# Reading a minibinder's interface with a copper A domain protein, swap by swap

The starting design was an 87-residue helical minibinder that laid its first and third helices against the target, a cytochrome oxidase subunit II copper A binding domain-containing protein from candidate phyla bacteria. All structures here were computed, and each change in binding is a model's prediction, not a measurement.

Target sequence: MDVLNHQFQWPYDYNSGFQRDFGCVYILVNTNGQLVDVGQTESVNDRLPNHDRKQCWIRNSCPDKQLYVHLNQNEQYRLQLEGAIRNSYAPSCGIR

Starting binder sequence: NELADERLVVQFRRLYEKASRVLERAARSRRAGDPEVQALSAEIRELMREGLALADSGDASAVADEIVEVTDELETALFALNRALRQ

Folding the sequences together gives this model.
């Protein structure tokens, strides 16, 4: 999936986690293709299960949520990309 | 919104089916004897039972908040179990 000229990798099963950990910008999209949330983390496998917006995700991701990631190890770039996506697409969850 | 509440029930039922498949995988895993895997499996079964009772109540609006809470807890436990199975 292309978002603001950045390649985001396939929908992943949110509940499975990843074989190895990594830093990324992530997006959650509902089955209708609407952006539910965007975020960034240095540790995807720690961030996703412990996120403070999980209940917002549940309420906005019916019947299921699709996870996409853009791997990147630079915190400043991740923060900038997250902000740009949030400003461009106005996700259902997350007030910055 | 009554339609949004019914969709939460549908979301839980899909998660229930996924949880069943993860539990089957855990039972066949080389880690099936691991105490953490056993404890998470037991927690997941309890959450599945609790959530199914809510989903089967017939009044999605009355139980919507509880379904969200159980869905959250079940997703957290499933993530942890999947992680434990990879170790």

Helix 3 supplied most of the interface. Binder D65, V68, E69, T71, D72 and T76 ran along a target helix bearing K54, Q55, I58 and R59, and binder E75 formed a salt bridge with target K65. Farther along, binder F79 nestled among target N15, G17, N45, L48 and P49, while binder N82 and R86 hydrogen-bonded to the backbone of the target loop spanning N15 to Q19.

On helix 1, binder R7, L8, Q11 and R14 covered target I58 and the loop from C62 to D64, and binder K18 paired with target D13.

## R83V

The R83V swap, near the end of helix 3, gave a predicted gain. The arginine had formed a salt bridge with target D46, whereas the valine only grazed target G17, F18 and N45. Binder R86 shifted a backbone hydrogen bond from target F18 to G17, and binder R14 lost its salt bridge with target D64.

Lost salt bridges hardly explain an improvement, but a compact side chain may have let the helix settle beside the target loop. This mutant became the current lead.

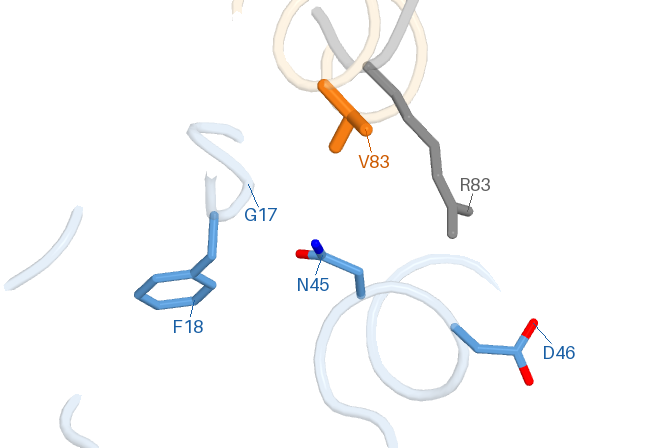
Binder R83V near target G17, F18, N45 and D46, with the old side chain in gray, the new one in orange and the target's residues in blue. The close-ups each come from a single predicted structure, whose polar contacts are dashed; a bond that most other predictions lack is treated as absent in the text.

## E69D, T71E and L78F

Computed binding went down sharply with E69D, T71E and L78F, all on helix 3. Binder D69 kept the hydrogen bond to target Q55, binder E71 still lay against target I58, and the phenylalanine made fuller contact with target N15 than the leucine had. Elsewhere, binder D72 came away from target I58, and binder R86 lost its packing against target G17 and F18.

A carboxylate beside a hydrophobic isoleucine, on an already acidic helix face, is a plausible cost, though no swap was isolated. None was kept.

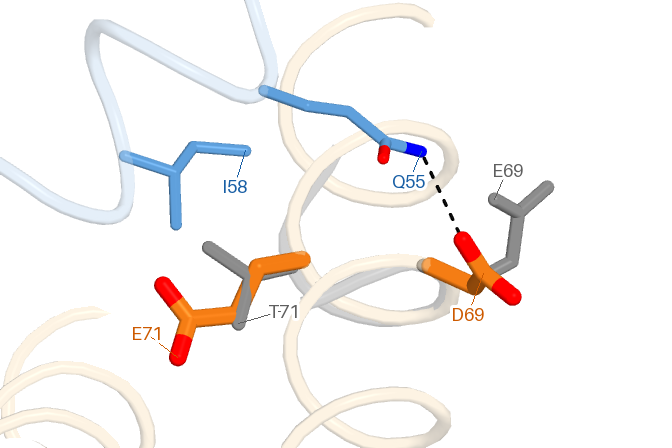
Binder swaps E69D and T71E with target Q55 and I58.

## D65F, D72S and F79Y

Together, D65F, D72S and F79Y were predicted to be harmful. The original helix 3 residues had supplied salt bridges to target R59 and K54 and the aromatic contact around target L48 and P49. The mutant was modelled in a different pose, with binder F65 against target R20, F22 and L71, binder S72 at target N72 and Q73, and binder Y79 against target Y77 and Q80.

Changing so much of the helix face probably spoiled its match to the original site. The current lead stayed.

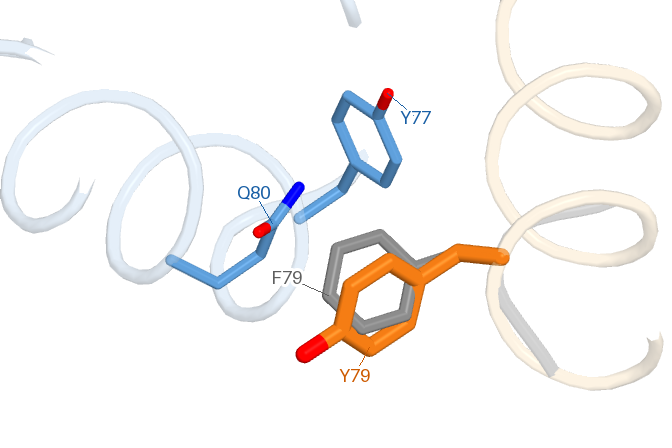
Binder F79Y with target Y77 and Q80, the old binder superimposed on the new pose.

## Y16F

On its own, Y16F in helix 1 produced a large predicted loss. The tyrosine had made no consistent contact with the target, yet without its hydroxyl the binder could not be placed reliably. The contacts do not explain this. The hydroxyl may have helped organize the binder's own helices, and the tyrosine was retained.

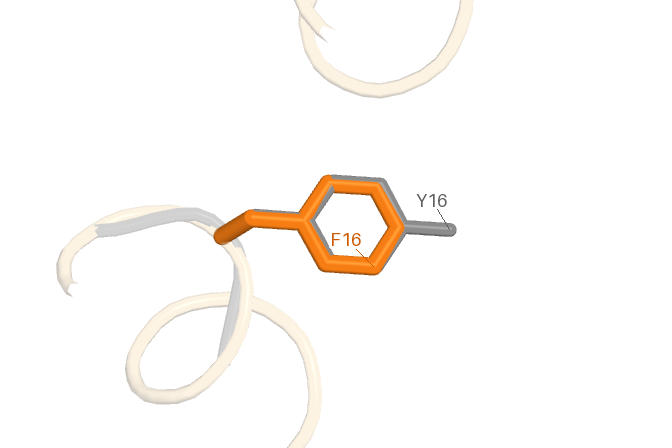
Binder Y16F overlaid on the earlier design's pose, with no target residue near enough to draw.

## K18R, E69Y and E75I

With K18R, E69Y and E75I, the predicted effect was strongly negative. In the current lead, K18 on helix 1 formed salt bridges with target D13 and D64. On helix 3, binder E69 hydrogen-bonded to target Q55, and binder E75 rested against target Y14 and N15 while pairing with K65.

The mutant had no dependable binding geometry. Arginine preserves a positive charge, so replacing the two acids looks more suspect, but the swaps cannot be separated here. All were dropped.

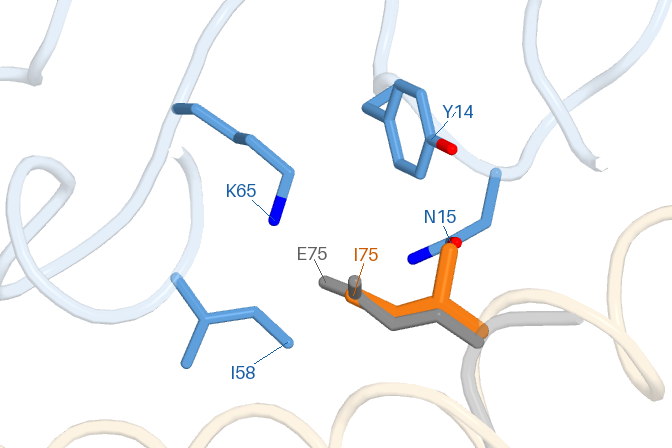
Binder E75I overlaid on the earlier design's pose, with target Y14, N15, I58 and K65.

## R7W, R14H and T71V

With R7W and R14H on helix 1 and T71V on helix 3, computed binding went down. The tryptophan kept the arginine's contact with target C62 and added P63, the histidine stayed against target P63, and the valine stayed against target I58. Binder D72 lost its packing against target Q55.

Such small changes say little about the cause. Removing two arginines may have weakened attraction to the region around target D64. The current lead was unchanged.

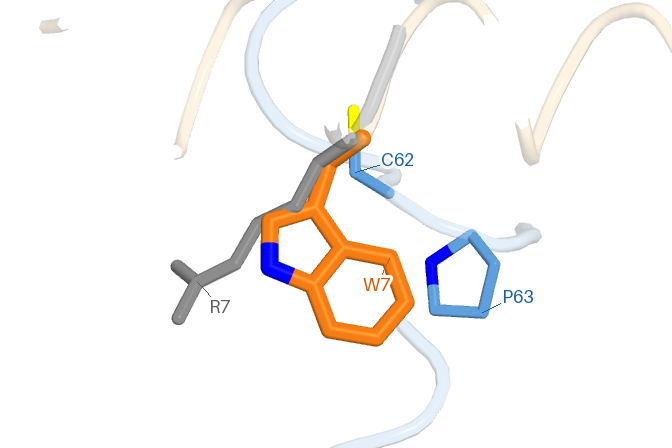
Binder R7W beside target C62 and P63.

## V68I, D72R and L78Q

The helix 3 mutant carrying V68I, D72R and L78Q showed a large predicted loss. Binder V68 had fitted against target Q55, I58 and R59, binder D72 had held target K54 by a salt bridge and Q55 by a hydrogen bond, and binder L78 had only brushed target N15.

No trustworthy complex emerged. An arginine facing target K54 probably turned attraction into repulsion, although the larger isoleucine could also have crowded the target helix. The swaps were discarded.

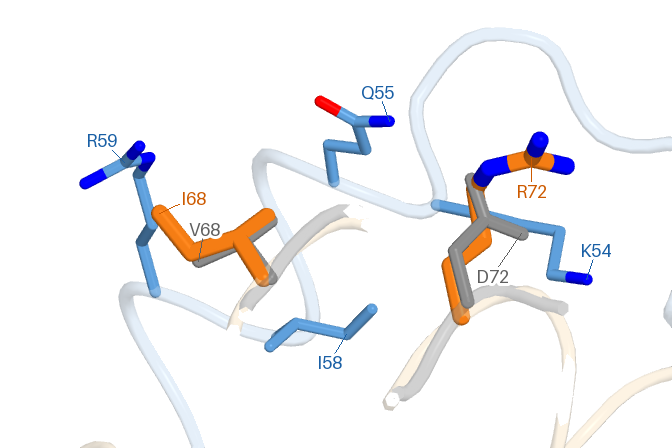
Binder D72R and V68I overlaid on the earlier design's pose, with target K54, Q55, I58 and R59.

## R7N, V10I and R86Q

After R7N, V10I and R86Q, computed binding went up. On helix 1, binder N7 touched target P63 as well as C62, and binder I10 reached target P63 where the shorter valine had made no lasting contact. At the end of helix 3, binder Q86 hydrogen-bonded to the backbone of target S16 and Q19, in place of the arginine's bonds to S16 and G17.

Binder Q11 also gained a hydrogen bond to target K65, and binder R14 took over the salt bridge to target D64 from binder K18, while binder D72 lost contact with target I58. Better coverage of the nonpolar proline ring may have helped. The credit belongs to the set, which joined R83V in the current lead.

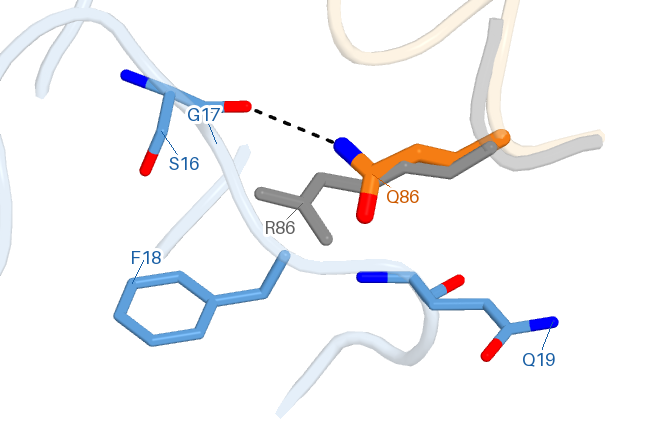
Binder R86Q alongside target S16, G17, F18 and Q19.

## Q11M, D72W and F79T

Combining Q11M, D72W and F79T was predicted to be very harmful. On helix 1, binder Q11 had hydrogen-bonded to target K65 and the backbone of I58, a role methionine cannot readily fill. On helix 3, tryptophan removed the charge that paired with target K54, and threonine replaced the ring lying against target L48 and P49.

The mutant's position on the target was uncertain. Any of these swaps could have been responsible, and none was carried forward.

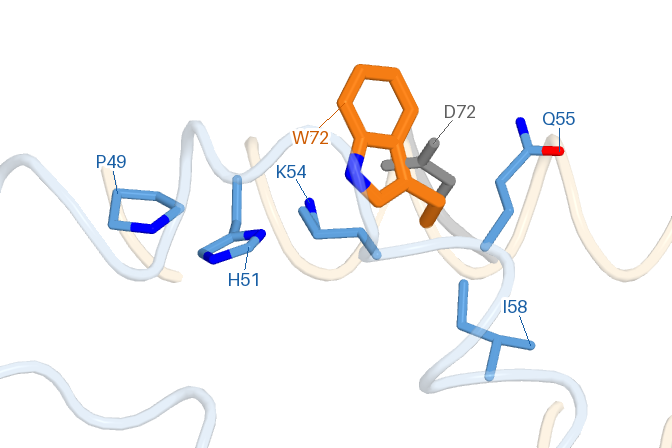
Binder D72W overlaid on the earlier design's pose, with target P49, H51, K54, Q55 and I58.

## F79V

The single swap F79V sent computed binding far down. From helix 3, the phenylalanine had spanned target N15, G17, N45, L48 and P49. With valine there, no convincing docked arrangement was found.

Valine is also hydrophobic, so the site appears to need the reach and broad surface of the ring. The current lead kept F79.

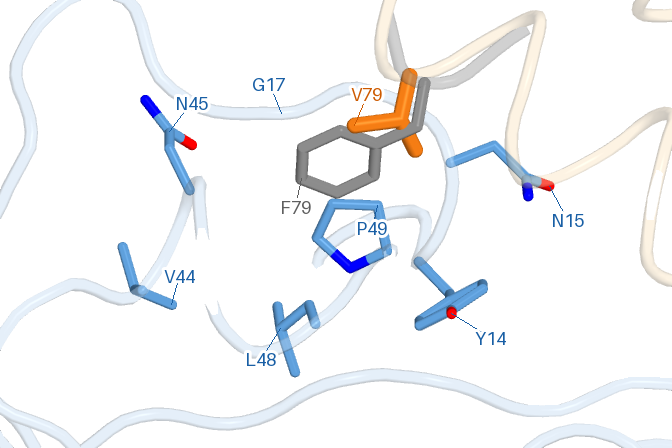
Binder F79V overlaid on the earlier design's pose, with target Y14, N15, G17, V44, N45, L48 and P49.

## A84I

A84I was predicted to be harmless, leaving computed binding about where it was. Neither alanine nor isoleucine at this late helix 3 position engaged the target consistently, so the extra bulk presumably had room and little to do. The current lead remained as it was.

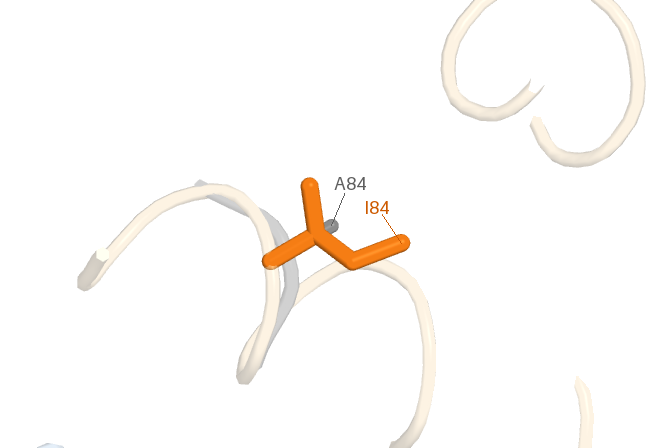
Binder A84I, with no target residue close enough to show.

## L15I, D65Q and V83I

L15I, D65Q and V83I brought a steep predicted loss. Binder L15 on helix 1 had only skimmed target N15. On helix 3, binder D65 had paired with target R59, and binder V83 had sat lightly against target S16, G17, F18 and N45.

The mutant could not be positioned with any certainty. Neutralizing the aspartate, altering the binder's internal packing and crowding the target loop are all possible causes. The current lead stood.

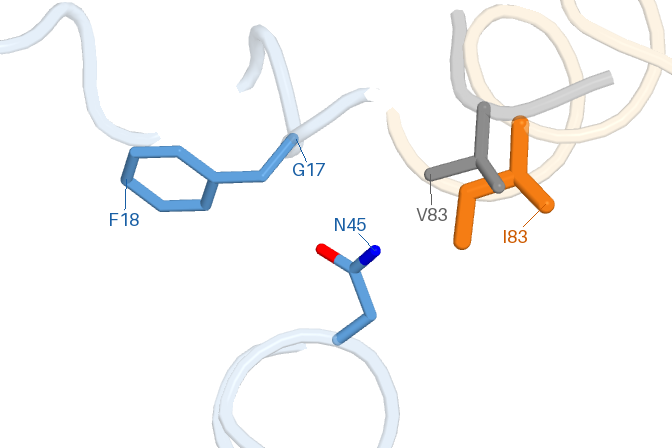
Binder V83I overlaid on the earlier design's pose, with target G17, F18 and N45.

## A80Q

For A80Q, the predicted effect was severely negative. The alanine, next to binder F79 on helix 3, had no persistent target contact, yet the mutant lacked a well-defined binding mode. Lost contacts cannot account for that. A longer polar side chain may have disturbed the helix packing that presents F79, and the alanine stayed.

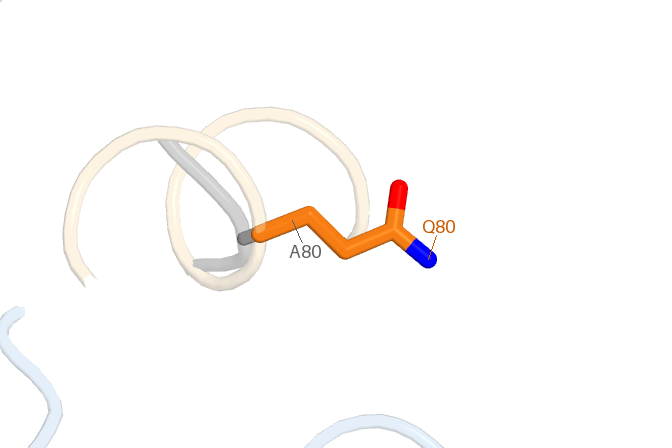
Binder A80Q overlaid on the earlier design's pose, with no target residue within drawing range.

## E75R

E75R drove computed binding down heavily. In the middle of helix 3, the glutamate had leaned on target Y14, hydrogen-bonded to target N15 and formed a salt bridge with target K65. The mutant had no reliable placement, plausibly because a long, positive side chain would now face that lysine. It was set aside.

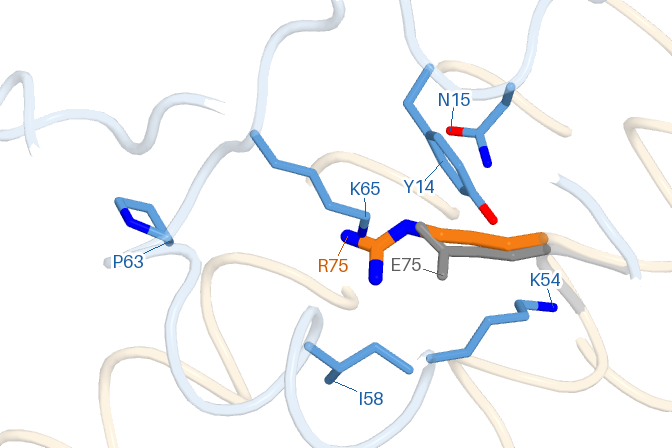
Binder E75R overlaid on the earlier design's pose, with target Y14, N15, K54, I58, P63 and K65.

## E75A

E75A gave a predicted loss, though a smaller one than E75R. The alanine made only glancing contact with target N15 and K54, giving up the glutamate's salt bridge, hydrogen bond and contact with target Y14.

Together, the two single swaps suggest that removing the glutamate's interactions has a cost, and that a bulky opposite charge adds to it. E75 remained in the current lead.

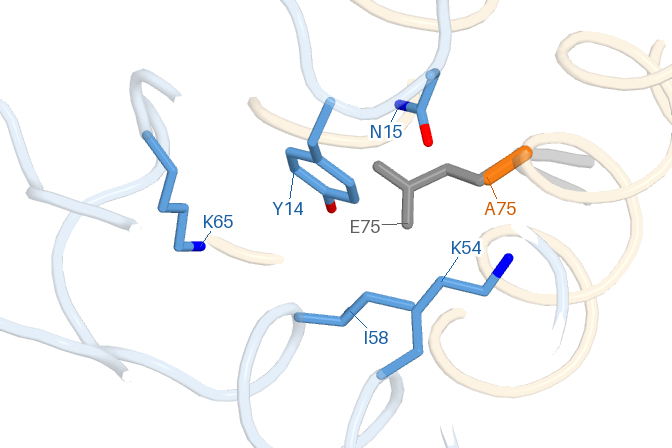
Binder E75A with target Y14, N15, K54, I58 and K65.

## L15Y, D65H and V68T

The mutant with L15Y, D65H and V68T suffered a large predicted loss. Binder L15 on helix 1 had just reached target N15. On helix 3, binder D65 had formed a salt bridge with target R59, and binder V68 had rested on target Q55, I58 and R59.

No credible complex was modelled. Losing the charge pair and putting a hydroxyl beside target I58 may both have loosened the hold on the target helix, though the bulky tyrosine could also have been responsible. None of the swaps was kept.

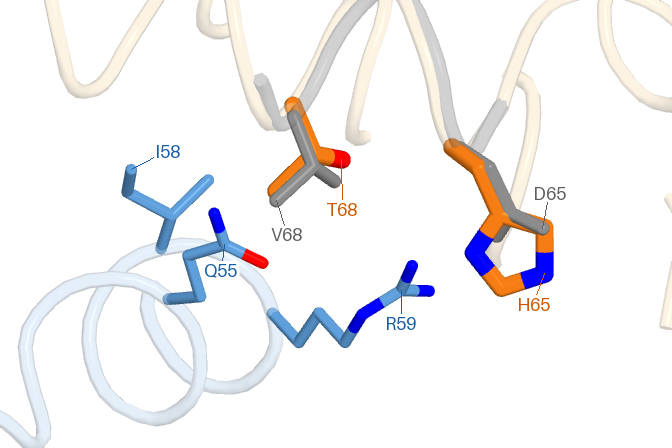
Binder V68T and D65H overlaid on the earlier design's pose, with target Q55, I58 and R59.

## V22S, A77V and A84I

V22S on helix 1, with A77V and A84I on helix 3, was predicted to be helpful. None of these positions touched the target consistently before or after. Binder V83, however, now sat against target N45. Binder Q86 gained a hydrogen bond to the backbone of target G17, and now bonded to target Q19 through its own backbone instead of the target's.

The effect was presumably indirect, perhaps through helix packing. Since A84I alone had changed little, the gain probably involved V22S, A77V or the combination. This mutant became the current lead.

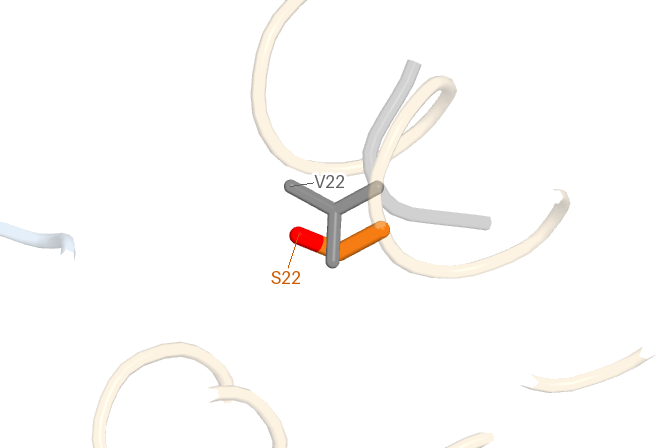
Binder V22S, with no target residue near enough to draw.

## The final design

The best design carried R7N, V10I, V22S, A77V, R83V, A84I and R86Q. Its computed binding was far better than the starting design's, and its interface was predicted with confidence.

Final binder sequence: NELADENLVIQFRRLYEKASRSLERAARSRRAGDPEVQALSAEIRELMREGLALADSGDASAVADEIVEVTDELETVLFALNVILQQ

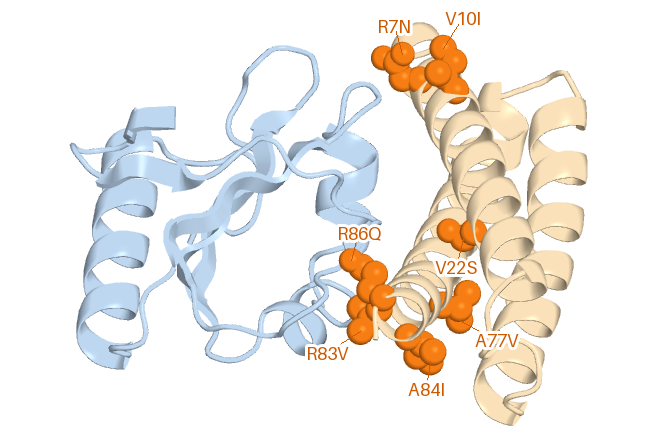
The whole final complex, with the target in pale blue, the binder in pale orange and side chains that differ from the start as orange spheres.

## What this target wants from a binder

The predictions favor an acidic helix 3 face, with binder D65, D72 and E75 meeting target R59, K54 and K65, respectively, and a phenylalanine at binder position 79 against target L48 and P49. Single swaps support E75 and F79. The case for D65, D72, a small hydrophobic V68 and a hydrogen-bonding Q11 rests on contacts and combined swaps.

At the binder's edges, the predictions favor valine over arginine at 83 and, as a set, N7 and I10 against target P63 with Q86 along the target's S16 to Q19 loop. They argue against removing or reversing the central negative charges, shrinking binder F79, or assuming that residues away from the interface, such as binder Y16 and A80, are free to change.